Substitutions in a minibinder against RuvC

The target was the crossover junction endodeoxyribonuclease RuvC from Nitratidesulfovibrio vulgaris.

Target sequence: MAASVTVIGIDPGSQCTGWGIVREASGVLTLVNCGAIRPKGADFAARLGDLYRQLADVVRAHTPDEAAVEDVHAAQNVATALKLGQARGVVVAACAAHGVPVIDYRPSVIKKALVGTGRAEKEQVGYMVGQVLGVRPDWKLDTGDALAAAICHLNQRRLTRLAGLA

Starting minibinder: LEELFRRLRAEGQLRAFKNVARAYRHFKELRRNGAAERAEDPEREARRIERMIAFFRDLLEEHGVTEEQAELLLAL

Co-folded model of the target and the binder:
């Protein structure tokens, strides 16, 4: 009997955090659910709290086995980079608080896993996400990146098992 | 073909390049069938299809994958 695994992919953003849940069973990847969180609050701290609560709800509802989080790149300025890092920290904390291991992936690694090159653009990545999951690629590209992270992780998980690393 | 599979497997890229070959075939078929003419903006869709064909063709060429080898990847 083949085991199944469920992965949540997360693409943290300064104003919008995308998430996507993919299950693999018997070599078949299935889209379970996806969405975007646009945190609300009177100030940045309140919005971080709202992000935590909404993501924690997603994690509780779907009980993923592992989380794949897209690593952030330096922003145009230090202030923006710090805010993105804080949002990412909240994402990691929400997963960790529920016992969900977090693995970071650079954007180029995700693109290479999906399309064979780290130089792919959002359009090629989004198309390939739809092909891999067997769905029409008519969702917003923001959730497409989160799904791509989940697929990337499932591929790396498979390659690690094939290499015999325990 | 065995050298290609061994190289792609060693780099962990076999699954990705099967998907690339599939995408390349798909967009060539869209062009051949005139699918852009049915789009809301036919000229924009035609350019998108050409962009996709060029992207995947260049990627296959960069990795030394001929069109025949790409079709063999899909036959598996």
């Amino acid at each position: 009997m083949a085991a199944s695994v469920t992965v949540i992919g997360i693409d943290p953003g300064s104003q919008c955090t995308g998430w996507g849940i993919v299950r693999e069973a018997s070599g078949v990847l299935t889209l379970v659910n996806c969405g975007a969180i646009r945190p609300k609050g009177a100030d940045f701290a309140a919005r971080l709290g709202d992000l935590y609560r909404q993501l924690a709800d997603v994690v509780r509802a779907h009980t993923p086995d592992e989380a794949a989080v897209e690593d952030v790149h330096a922003a145009q300025n230090v202030a923006t980079a710090l805010k993105l890092g804080q949002a990412r920290g909240v994402v990691v904390a929400a997963c960790a608080a529920h016992g969900v291991p977090v693995i970071d992936y650079r954007p180029s690694v995700i693109k290479k896993a999906l399309v064979g090159t780290g130089r792919a653009e959002k359009e090629q990545v989004g198309y390939m996400v739809g092909q891999v999951l067997g769905v029409r690629p008519d969702w917003k590209l923001d959730t497409g990146d989160a799904l791509a992270a989940a697929i990337c992780h499932l591929n790396q998980r498979r390659l690690t098992r094939l290499a015999g690393l325990a | 073909l065995e050298e290609l599979f061994r190289r792609l497997r060693a780099e962990g890229q076999l699954r990705a390049f099967k998907n690339v070959a599939r995408a390349y075939r798909h967009f060539k078929e869209l062009r051949r069938n005139g699918a852009a003419e049915r789009a809301e903006d036919p000229e924009r869709e035609a350019r998108r299809i050409e962009r996709m064909i060029a992207f995947f063709r260049d990627l296959l060429e960069e990795h030394g994958v001929t069109e025949e080898q790409a079709e063999l990847l899909l036959a598996l």

All structures and outcomes here were computed, and none was measured at the bench.

The first mutant combined F27M and F55D, and was predicted to bind far less tightly than the starting design. The binder's F27, in helix 2, had rested against the target's Y127, while F55, in helix 3, had covered the target's V115, A120 and Q124. The mutant could not be placed reliably on RuvC. Putting a carboxylate on a largely nonpolar patch was a plausible cause, although the lost ring at 27 may also have mattered. The starting design remained the current lead.

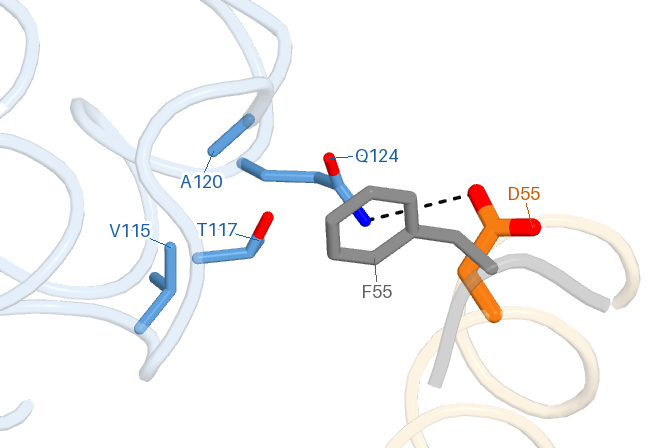
F55D beside target residues V115, T117, A120 and Q124, with the old side chain in gray, the new one in orange and the target's residues in blue. Dashes in these pictures mark polar contacts in a single prediction; the discussion ignores those that don't recur across predictions.

In models of the complex, the mutant carrying G12R and F56E bound far less favorably than the current lead. G12, in a binder loop, had only grazed the target's L159, whereas F56, in helix 3, had leaned on the target's M128. Again no trustworthy binding arrangement emerged. Glutamate may have been a poor partner for methionine, or the loop may have needed glycine's flexibility.

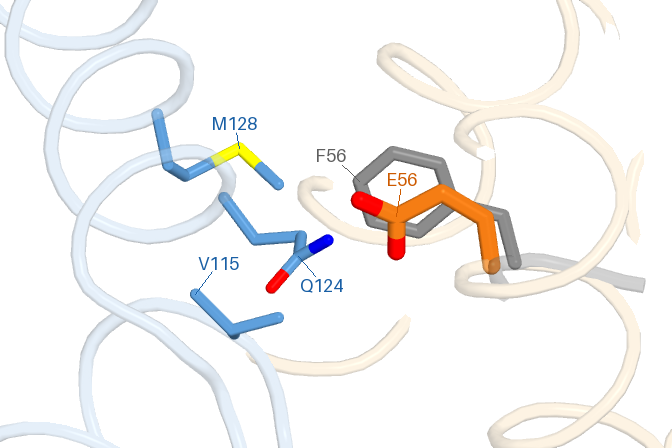
F56E, with the mutant laid onto the earlier design's pose, near target residues V115, Q124 and M128.

Introduced alone into the current lead, F17I loosened predicted binding. The ring of F17, in helix 2, had lain against G116 in a target loop, and isoleucine found no lasting contact. Glycine leaves its backbone exposed, and a flat ring probably reached that surface more easily than a shorter, branched side chain.

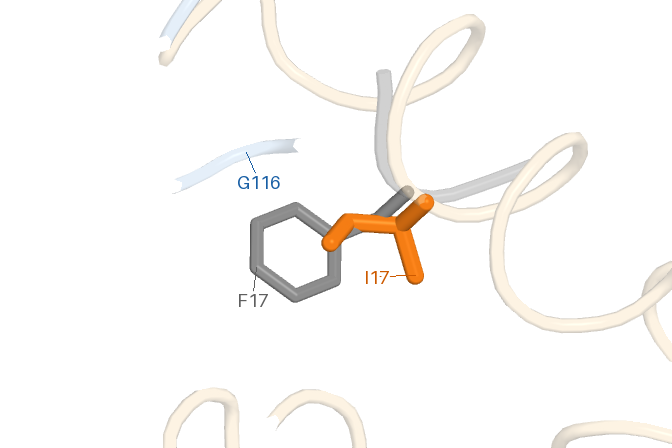
F17I next to the target's G116.

Together, Q13G and H26R seemed to hurt binding in the predictions. Both sat in the binder's helix 2. Glycine gave up the contact Q13 had made with the target's K112, and arginine only brushed the target's Y127, where H26 had fitted closely. Either loss could have been responsible, as could glycine's tendency to destabilize helices.

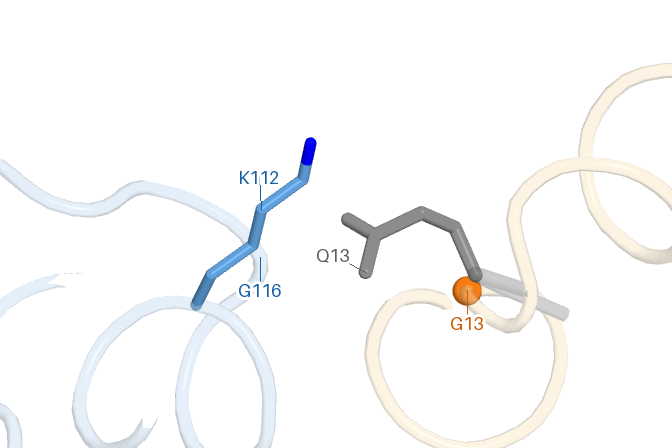
Q13G near the target's K112 and G116.

L59V gave what was predicted to be a far better binder than the current lead. In helix 3, leucine had touched the target's V115 and T117, while valine sat against G116 and T117 in the target loop. The binder's V20 and F56 also picked up contacts with the target's V115. The shorter side chain may have let both helices settle closer to this surface. This mutant became the current lead.

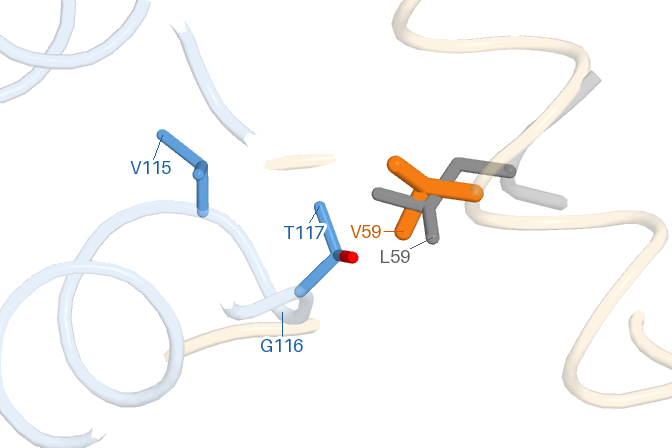
L59V beside the target's V115, G116 and T117.

The mutant with R15F and L74A was expected to bind more tightly than the current lead. R15, in helix 2, had pressed against the target's R158, bringing two positive charges together. Phenylalanine instead nestled among the target's V132, I151 and N155. Position 74, in helix 4, had no consistent contact before or after. Relief of the repulsion was thus a reasonable explanation, though neither substitution was tested alone. Both were carried forward.

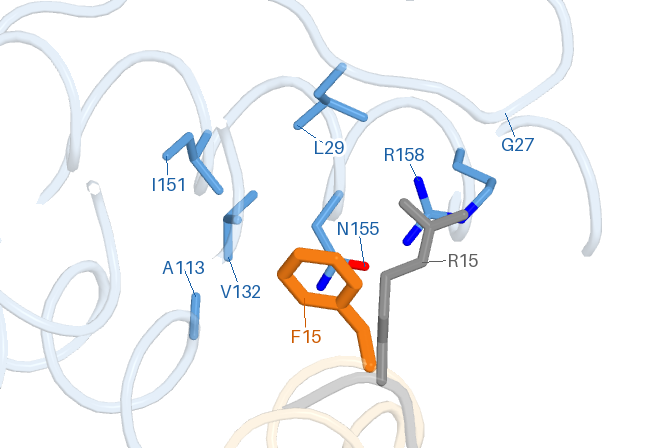
R15F among target residues G27, L29, A113, V132, I151, N155 and R158.

With L14D and F17I added, the modelled complex was more favorable than that of the current lead. L14, in helix 2, had held no stable contact, but aspartate formed a salt bridge with the target's R158. I17 only skimmed the target's G116, where the ring had lain. Elsewhere, the binder's R9 came against the target's L162 and near its R158, and the binder's F56 lost contact with the target's V115. Since F17I alone had been unfavorable in an earlier background, the new charge pair probably supplied the gain. The current lead took on both substitutions.

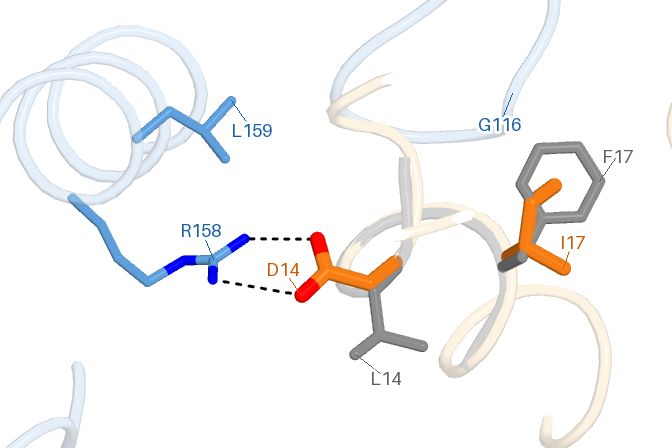
L14D and F17I with the target's G116, R158 and L159.

Built into the current lead, F15W and M52N weakened predicted binding. Tryptophan kept the target's I151 and N155 but traded V132 for L29. In helix 3, M52 had stretched across the target's E123, Q124 and Y127. Asparagine hydrogen-bonded to E123 and Q124 but let go of Y127, while the binder's F56 gained contact with Q124. The hydrogen bonds may not have repaid the lost nonpolar packing, or tryptophan may have been too bulky.

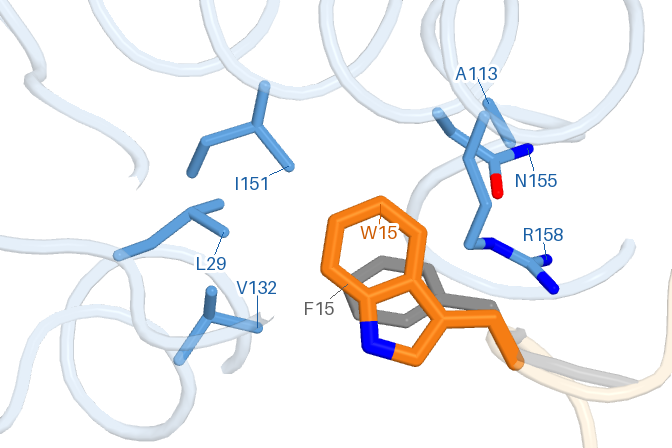
F15W among target residues L29, A113, V132, I151, N155 and R158.

R9I seemed not to matter for computed binding. In helix 1, R9 had touched the target's L162 while sitting near the like charge of its R158. Isoleucine engaged neither, and the binder's F56 picked up the target's Y127. Lost packing and relieved repulsion may have cancelled, or both may have been minor. The current lead kept R9.

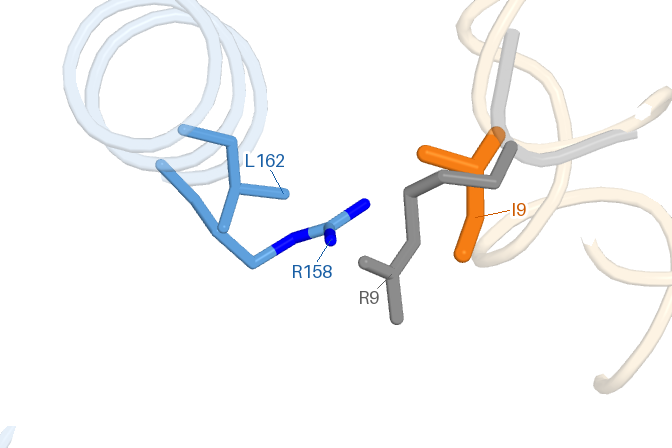
R9I near the target's R158 and L162.

R9G with R48K gave a binder predicted to be on par with the current lead. Glycine also left the target's L162 and R158 untouched. In helix 3, lysine still lay against the target's E123 but lacked the salt bridge R48 had made. Meanwhile, the binder's N19 and A23 gained backbone hydrogen bonds to the target's Q131, which may have compensated. Neither substitution was kept.

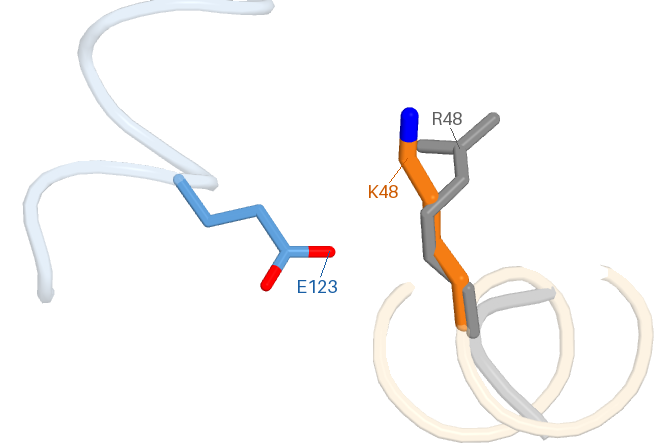
R48K beside the target's E123.

The mutant pairing A16F with F55Q was predicted to bind far less tightly than the current lead. A16, in helix 2, had lightly touched the target's K112, A113, L114 and G116, and phenylalanine pressed on V115 and G116. At 55, glutamine kept the target's Q124 and reached E121, but abandoned V115, T117 and A120. The binder's V20 gained the target's M128, F56 gained its Q124 and Y127, and R9 lost its L162. Both mutants lacking F55 thus fared very badly in the predictions, suggesting that its ring anchored the interface. Each had a second substitution, however, and crowding at 16 could have contributed here.

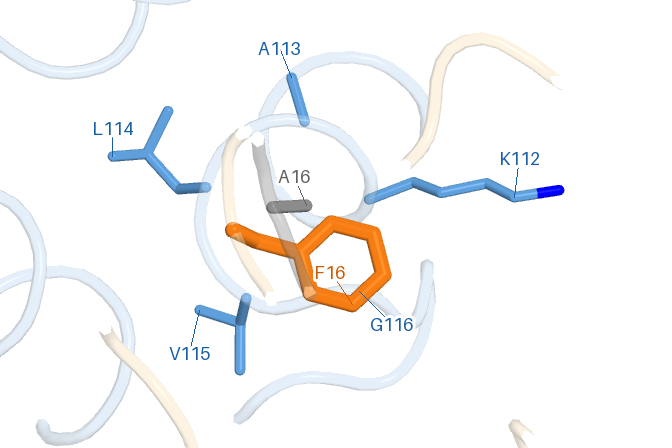
A16F against target residues K112, A113, L114, V115 and G116.

In the modelled complex, the mutant with F15E and R51K bound about as favorably as the current lead. Glutamate lost the ring's packing and made only glancing contact with the target's N155 and R158. In helix 3, lysine moved the salt bridge at 51 from the target's E123 to its E121, and the binder's Q13 gained a hydrogen bond to the backbone of the target's K112. The tie suggested that removing the positive charge at 15 had mattered more than adding a ring. The current lead was unchanged.

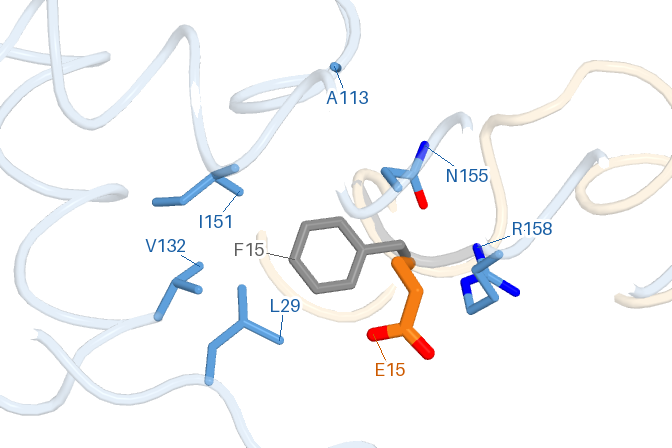
F15E among target residues L29, A113, V132, I151, N155 and R158.

Engineered into the current lead, R9L and V59T preserved predicted binding. Leucine at 9 only grazed the target's R158, L159 and L162, shedding arginine's repulsion along with its firmer packing. Threonine met the target's G116 and T117 just as valine had. The two share a small, beta-branched shape, so shape probably counted for more than polarity at 59. Neither substitution was adopted.

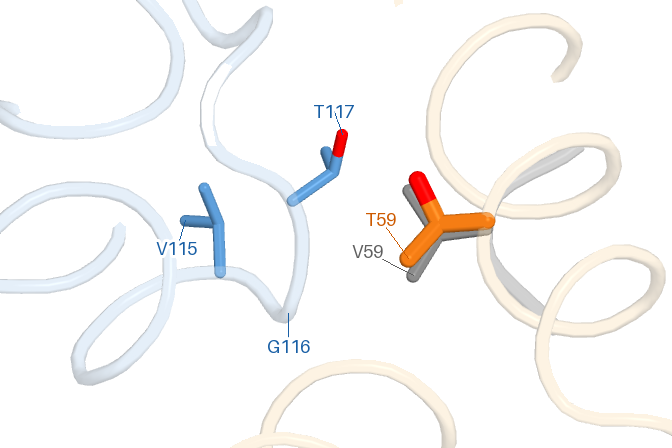
V59T beside the target's V115, G116 and T117.

H63E appeared to make no real difference to modelled binding. The histidine, in helix 3, had scarcely reached the target's G116, and glutamate made no persistent contact. This position at the rim probably had little to lose, and H63 stayed.

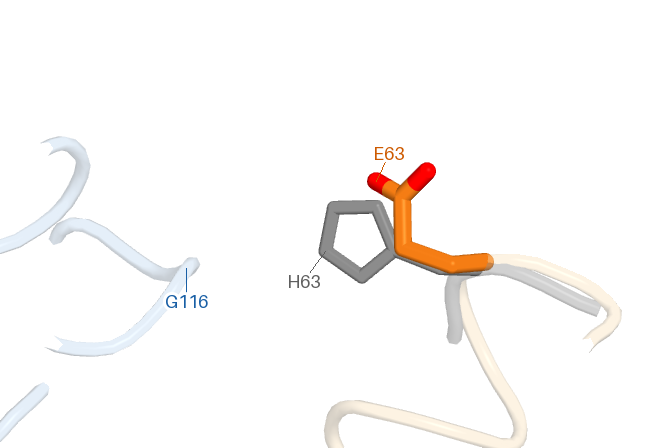
H63E near the target's G116.

F15Y with E62D produced a binder expected to be roughly level with the current lead. Tyrosine retained the target's V132 and N155 but not I151. In helix 3, the shorter aspartate lost the salt bridge E62 had made with the target's R119. Exposed salt bridges often add little because water competes for the charges, which might explain the tolerance. Neither substitution was carried forward.

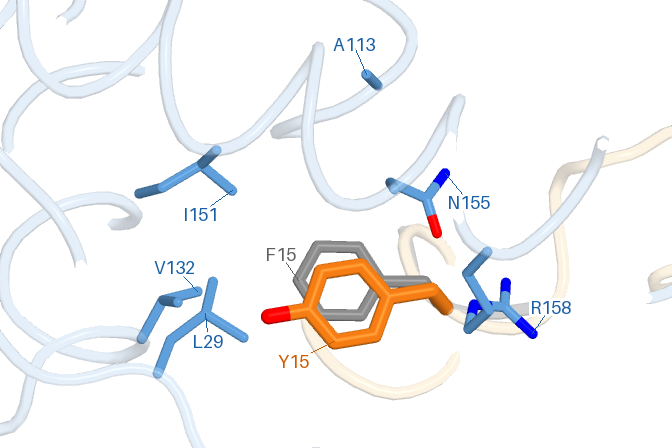
F15Y among target residues L29, A113, V132, I151, N155 and R158.

The best design overall carried L14D, R15F, F17I, L59V and L74A. It was predicted to bind far better than the start, with a confidently modelled interface.

Final sequence: LEELFRRLRAEGQDFAIKNVARAYRHFKELRRNGAAERAEDPEREARRIERMIAFFRDVLEEHGVTEEQAELLAAL

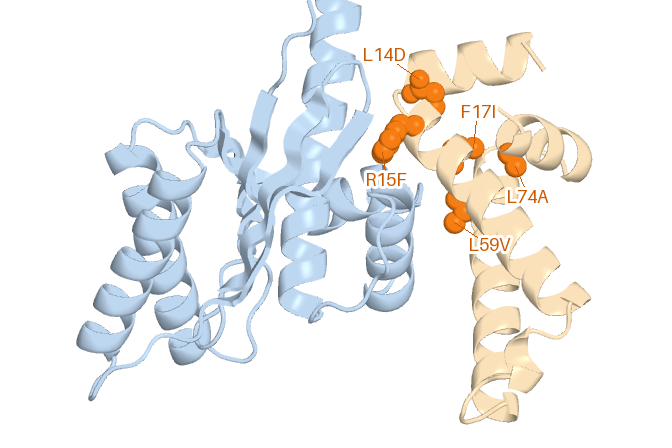
The whole final complex, with RuvC in pale blue, the binder in pale orange and the side chains that differ from the start as orange spheres.

The predictions favored a largely nonpolar face built from the binder's helices 2 and 3. F55 covered the target's V115, T117, A120 and Q124, while N19 and F56 met its M128, and A23, H26, F27 and M52 gathered around its Y127. Mutants with polar or charged replacements at binder positions 52, 55 or 56 all lost ground, although each carried another substitution. The clearest preference was for a small, branched residue at 59, valine or threonine rather than leucine, against the target's G116 and T117.

Near the target's R158, the predictions favored aspartate at binder position 14 and avoiding arginine at 15, where phenylalanine, tyrosine and glutamate all appeared acceptable. At 17, phenylalanine beat isoleucine in the only isolated comparison, even though the final design carried isoleucine. Binder positions 9 and 63 tolerated change, and the salt-bridging residues at 48, 51 and 62 accepted swaps of the same charge. The models argued mainly against stripping the central nonpolar side chains and, less certainly, against adding bulk at 16 or giving up the contacts of Q13 and H26.